Designing a nanobody against a Methylophaga Rap1a domain protein

The target is a Rap1a immunity protein domain-containing protein from Methylophaga sp.

Target sequence: MIGYTVSLDKICLLSLLIMPLTANSASTYSGDSLHKIYLEMRYLYQIGIDIHQRYDFSDPAQISACTFEVGHNATRAKNLIGATNRIEYPDKKALIASAWAVYACSNCKGETSACDSIPEQLKQIRNVIKEQRQTSEKD

Starting nanobody, numbered sequentially along the chain: EVQLVESGGGLVQAGGSLGLSCSASGLEDDMPFAGWYRQAPGKQREFVARIGIFDRTGYADTVKGRFTISRDNAKNTVYLQMNSLKPEDTAVYYCSSLAEDLRLYWGQGTLVTVSS

Folding the sequences together gives this model.
Amino acid sequence: MIGYTVSLDKICLLSLLIMPLTANSASTYSGDSLHKIYLEMRYLYQIGIDIHQRYDFSDPAQISACTFEVGHNATRAKNLIGATNRIEYPDKKALIASAWAVYACSNCKGETSACDSIPEQLKQIRNVIKEQRQTSEKD
Amino acid sequence: EVQLVESGGGLVQAGGSLGLSCSASGLEDDMPFAGWYRQAPGKQREFVARIGIFDRTGYADTVKGRFTISRDNAKNTVYLQMNSLKPEDTAVYYCSSLAEDLRLYWGQGTLVTVSS
């Protein structure tokens, strides 16, 4: 008279189902933490330049439409800032400043000029990545 | 040089489906970012869908639940599956990508016509 109370097996199966087994299985993104930060910055920068082209941030209705489209990325940008604080980097203040610039650029407010420094900042980060790879190849 | 080429456009009846492709060449890295935009006659170009690293996606509110963006990194190709098409989806569809040189590249576009 015991076989009818197997709901505990369903609970165990549910807890196993919440483990993501396929996250980041695509090896194209399995670089170091700096390369991952760089790609996140490029993604958010692309969003920033796109929304500044398509929306007029002096118009409250357009700010609302922009926020509906991209506002969920605010947490993503804050997580990026946290990631720059945790990694080793030659000029850490510059890296952190780049993350803050990307956060400001990708928001549905402010001026287009918030994005202006980011291309040069990204080039500097890319140069560090290239130097690290060249050093690794010699070793 | 980076080149983006869209394909898959055509004529389809309302309620139908159509798949678009965007093939990239000349990229220094994989195509980690891509977006689909569209422009109807007499209207400004509007955002449709974007895909970023780790296949993170975003959609315009007007297409959520009907359109799906995806990619095949091995082929440097991004796809837009369009279901439950409406006459309002009639437009020239453009693929766009921000390459590693930090320039935004665009394809020539592919026409989608949805008849009522």

Every structure and binding outcome here is a computer prediction, not a measurement.

1. The binder's R56 forms a salt bridge with target E40 and rests against R76. Its L98 contacts target R42, Y45 and Q46, and its E100 contacts R42 and R126. Does R56W/L98H/E100W leave affinity intact? Prediction: no, it drops sharply. The variant has no reliable placement on the target. Three bulky rings may overcrowd the interface, though no single swap can be blamed.

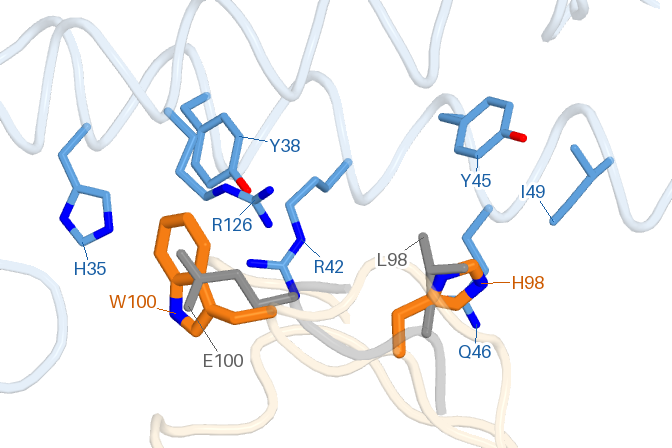
E100W and L98H overlaid on the earlier pose, with old side chains gray, new ones orange, and target residues, including R42, Y45 and R126, blue. Dashes in these pictures mark polar contacts in a single prediction; the description keeps to bonds found in a majority of the models.

2. In CDR3, the binder's D101 only grazes target R126. Does D101Y favour binding or disfavour it? Prediction: it strongly disfavours it. No dependable pose emerges. So light a contact does not explain the loss, though the negative charge may matter near an arginine.

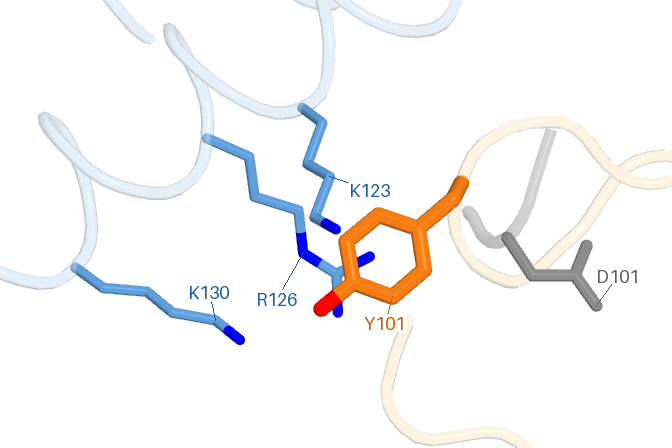
D101Y with target K123, R126 and K130.

3. The binder's D30 has no lasting contact, P32 sits against target L39, R56 meets E40 and R76, and A99 brushes R42. Suppose D30E/P32G/R56F/A99P were introduced. What would happen to binding? Prediction: it would probably weaken greatly. The binder's position becomes uncertain. Removing one proline and adding another could reshape two loops, and R56's salt bridge goes too.

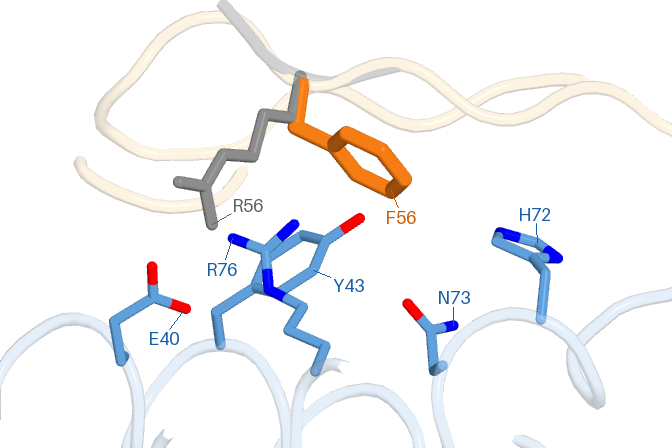
R56F overlaid on the earlier pose, near target E40, Y43 and R76.

4. The binder's D30, in CDR1, makes no consistent contact with the target. Does D30L leave affinity intact? Prediction: no, it drops. The complex cannot be placed with confidence, and the contacts offer no explanation.

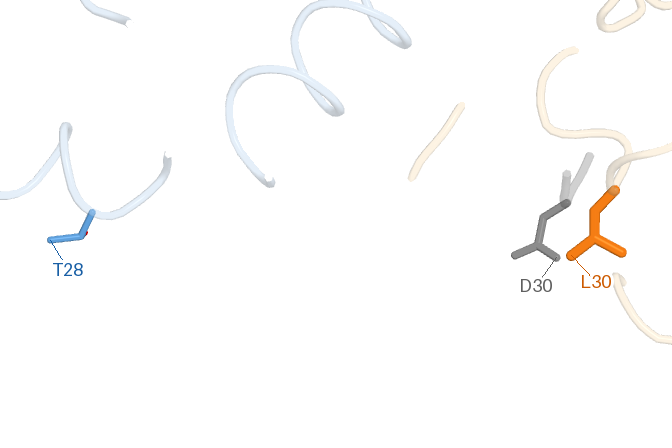
D30L with target T28.

5. The binder's D29 pairs with target R42, while F33 lies against R42 and Y43, I53 against L39 and E40, and F54 against K36. Does D29Q/F33L/I53L/F54L favour binding or disfavour it? Prediction: it disfavours it heavily. There is no trustworthy pose. Losing a charge pair while reshaping three packing residues may be too much at once.

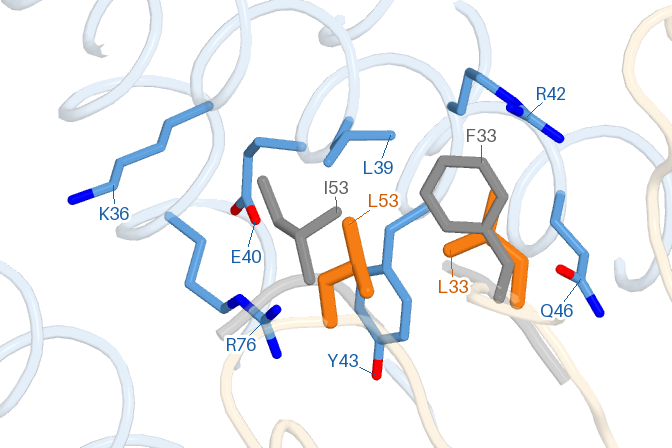
F33L and I53L with target L39, E40, R42 and Y43.

6. The binder's L98 nestles against target Y45 and Q46, and a backbone hydrogen bond links it to R42. Suppose L98F were introduced. How would binding respond? Prediction: it would probably be much weaker. No clear docking arrangement remains. Both residues are hydrophobic, so shape is the likely issue: this spot may fit a branched leucine better than a flat ring.

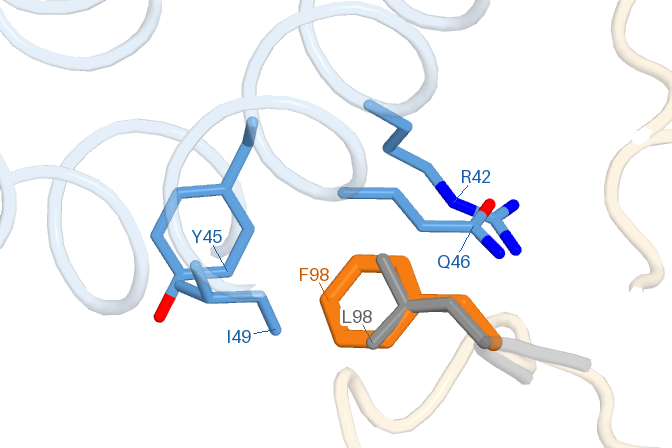
L98F with target R42, Y45, Q46 and I49.

7. The binder's D29 makes a salt bridge with target R42. Does D29G leave affinity intact? Prediction: no, it falls steeply. The pose is no longer well defined. This lone swap suggests that the charge pair is an anchor, although glycine may also loosen CDR1.

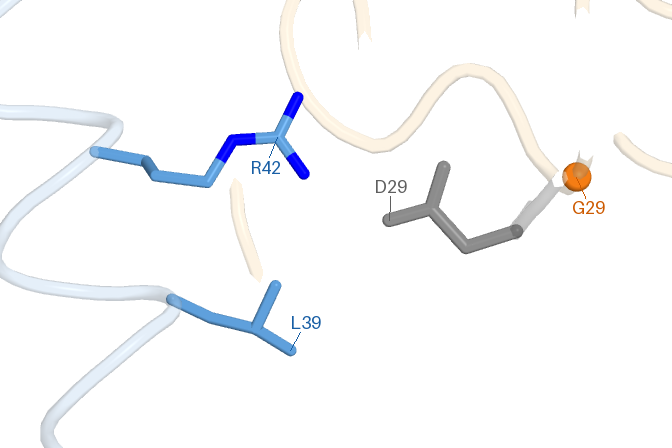
D29G with target L39 and R42.

8. The binder's M31, also in CDR1, has no stable partner on the target. Does M31Y favour binding or disfavour it? Prediction: it favours it. Y31 settles against target L39, probably burying hydrophobic surface that methionine left uncovered. Packing against target R42 also shifts from the binder's E100 to its L98. M31Y is carried forward in the best design so far.

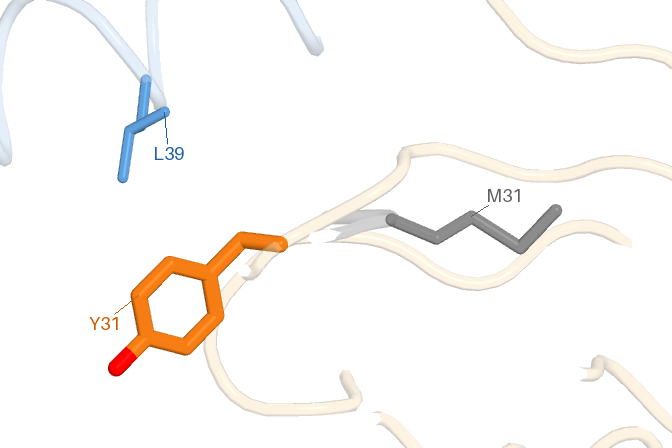
M31Y with target L39.

9. The binder's Y31 covers target L39, R56 lies against R76, and E100 pairs with R126. Its R50 bridges to target D50 and E69 and leans on Y43 and I47. Suppose Y31R/R50K/R56Y/E100S were introduced. What would happen to binding? Prediction: it would probably weaken severely. No convincing pose appears. Serine cannot form a salt bridge, and lysine may span two acids less well than arginine, but the effects cannot be separated.

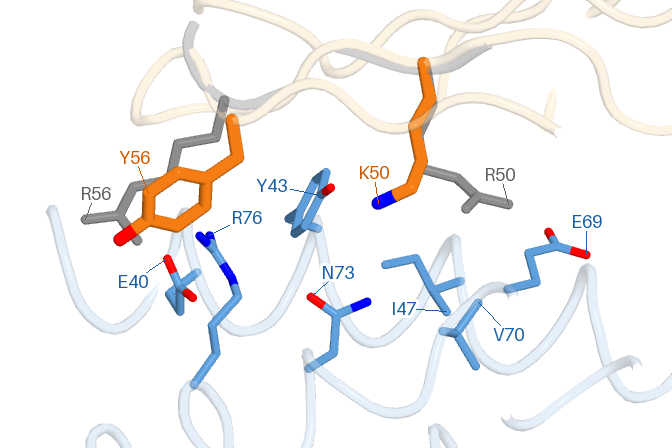
R50K and R56Y overlaid on the earlier pose, near target Y43, E69 and R76.

10. The binder's D29 pairs with target R42, F33 contacts L39, R42 and Y43, and I51 and G52 skim Y43. Does D29E/F33E/I51M/G52W leave affinity intact? Prediction: no, it drops a long way. E29 switches to target R126, while E33 takes over R42 and touches Q46. M51 has no lasting contact, and W52 presses on Y43 and R76. Despite the new contacts, the tryptophan may be too large, or the rearranged charge pairs less favourable.

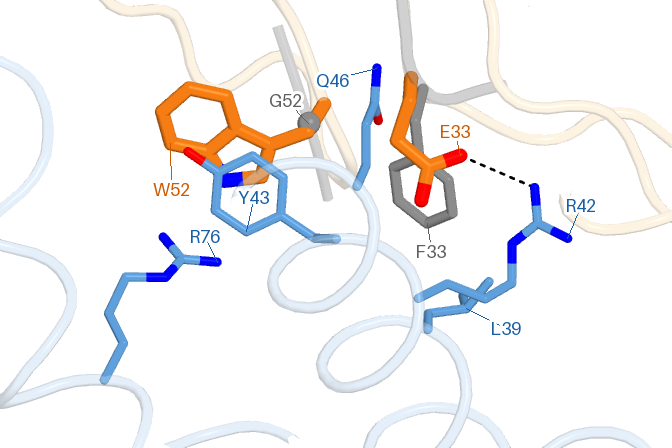
F33E and G52W with target R42, Y43, Q46 and R76.

11. In CDR2, the binder's I53 rests on target L39 and E40. Does I53Y favour binding or disfavour it? Prediction: neither, it seems. Y53 contacts target L39 and R42 and hydrogen bonds to the latter, but the binder's F33 loses its own R42 contact. Gain and loss may cancel, and the swap is not kept.

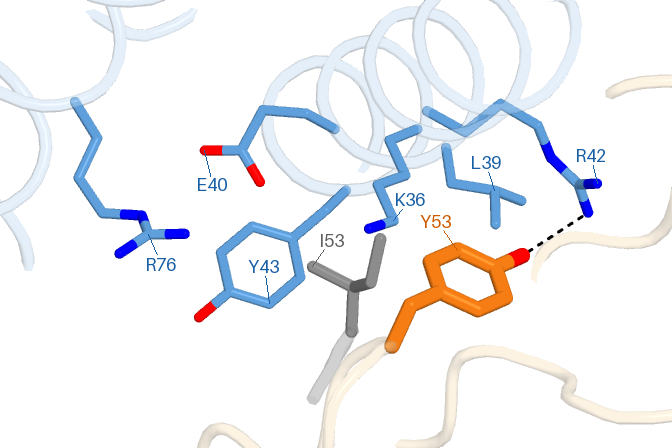
I53Y with target L39, E40 and R42.

12. The binder's I53 touches target L39 and E40, E100 pairs with R126, L102 lies against R42, P119 and L122, and L104 meets Q46. Suppose I53L/E100P/L102S/L104D were introduced. How would binding fare? Prediction: it would probably be far weaker. The variant finds no reliable pose. Plausibly, CDR3 cannot spare a salt bridge and two hydrophobic side chains together.

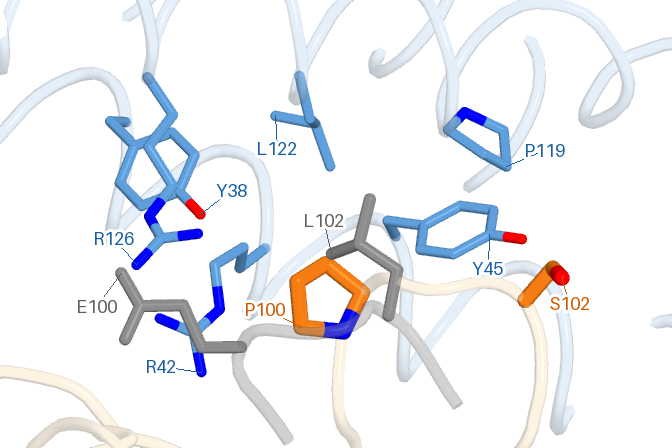
L102S and E100P overlaid on the earlier pose, near target P119, L122 and R126.

13. The binder's F33 contacts target L39, R42 and Y43, I53 meets L39 and E40, F54 touches K36, and G58 has no regular partner. Does F33N/I53Y/F54D/G58S leave affinity intact? Prediction: affinity actually increases, and greatly. N33 keeps the contact with target Y43, while Y53 spreads across L39, E40 and Y43 and hydrogen bonds to E40. D54 forms a salt bridge with target R76, despite the like-charged E40 nearby, and S58 grazes H72. The binder's Y37 gains contact with target R54, and its E100 pairs with R42 while losing some packing on R126. Since I53Y alone changed little, the gain appears to need other swaps in the set; perhaps the smaller N33 makes room for the tyrosine. All four are carried forward.

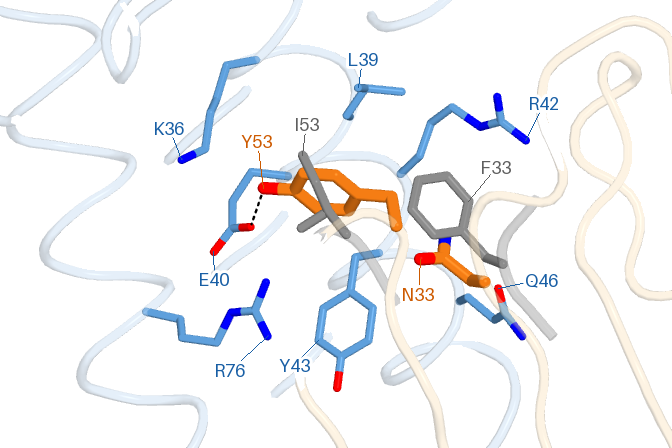
I53Y and F33N with target L39, E40, R42 and Y43.

14. The binder's R56 rests against the like-charged target R76, S97 brushes Q46, and L98 contacts R42, Y45 and Q46. Does R56A/S97T/L98P favour binding or disfavour it? Prediction: it disfavours it. A56 hardly reaches target R76, T97 loses touch, and P98 keeps only Q46. The binder's Y31 gains a backbone hydrogen bond to target R42, but its E100 loses both salt bridges and L104 leaves Q46. Proline may distort CDR3, outweighing any relief from charge repulsion.

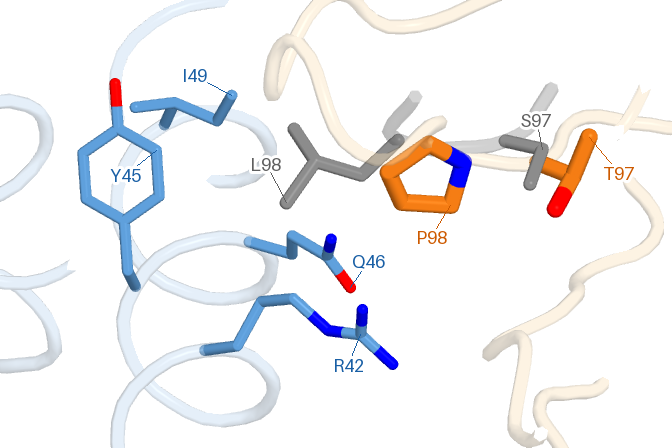
L98P and S97T with target R42, Y45 and Q46.

15. The binder's G52 skims target Y43, D54 pairs with R76 near E40, and S96 brushes Q46. Suppose G52I/D54A/S96L were introduced. What would happen to binding? Prediction: it would probably weaken. L96 still only brushes target Q46, and A54 gives up the salt bridge. I52 reaches target Y43, but the binder's N33, R50 and Y53 all lose contact with that ring, suggesting that isoleucine crowds them out.

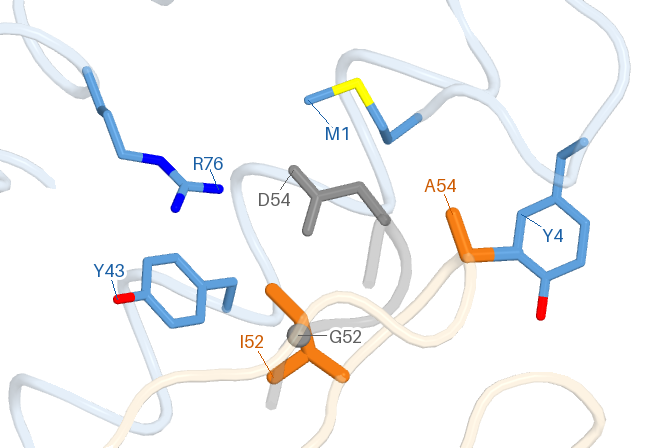
D54A and G52I with target Y43 and R76.

16. The binder's A34 has no lasting contact, G52 skims target Y43, and A99 grazes R42. Does A34P/G52A/A99G leave affinity intact? Prediction: it actually increases. A52 fits against target Y43, while P34 and G99 make no consistent contact. The binder's N33 gains a backbone hydrogen bond to target Q46, and its L104 reaches D50, though R50 leaves Y43 and E100 no longer pairs with R42. A methyl group may suit a gap too tight for isoleucine or tryptophan, but changes in loop shape could matter as much. All three swaps are kept.

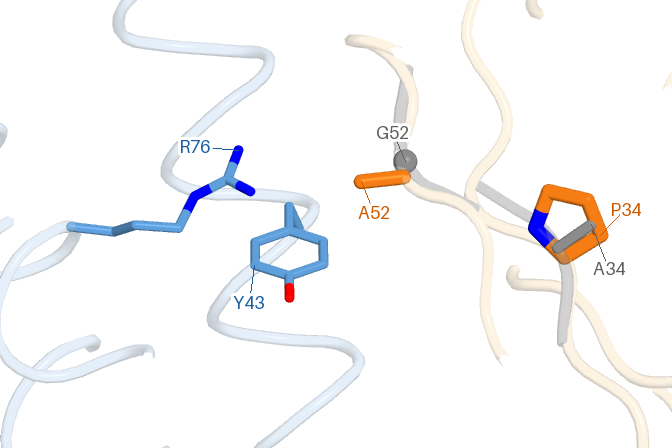
G52A and A34P with target Y43 and R76.

The design from trial 16 is the best overall. It carries M31Y/F33N/A34P/G52A/I53Y/F54D/G58S/A99G, has a confidently modelled interface, and is predicted to bind far better than the starting nanobody.

Final sequence: EVQLVESGGGLVQAGGSLGLSCSASGLEDDYPNPGWYRQAPGKQREFVARIAYDDRTSYADTVKGRFTISRDNAKNTVYLQMNSLKPEDTAVYYCSSLGEDLRLYWGQGTLVTVSS

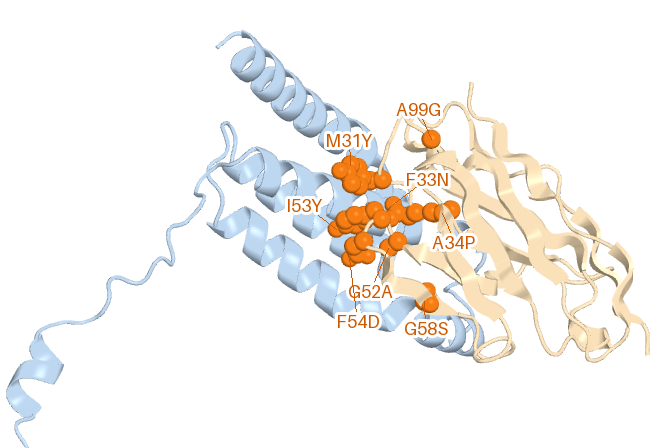
The final complex, with the target pale blue, the binder pale orange and side chains that differ from the start as orange spheres.

What does this target want from a binder? The predictions favour complementary charges around a closely fitted helical surface. Acidic binder residues D29, D54 and E100 meet target R42, R76 and R126 respectively, with D29 the best supported by a single swap. The binder's R50 pairs with target D50 and E69, while its framework residues Y37, F47 and D61 rest on target D50, E69 and F68.

For packing, the predictions favour tyrosines at binder positions 31 and 53 over target L39, with the smaller N33 and A52 beside target Y43. They also favour keeping the CDR3 leucines: L98 on target Y45 and Q46, L102 on P119 and L122, and L104 on Q46, I49 and D50.

They argue against a ring or proline at binder position 98 and bulk at 52, although only L98F was tried alone. They also caution against treating the binder's D30 and D101 as spare positions: both make little contact, yet replacing either with a larger uncharged residue weakens predicted binding.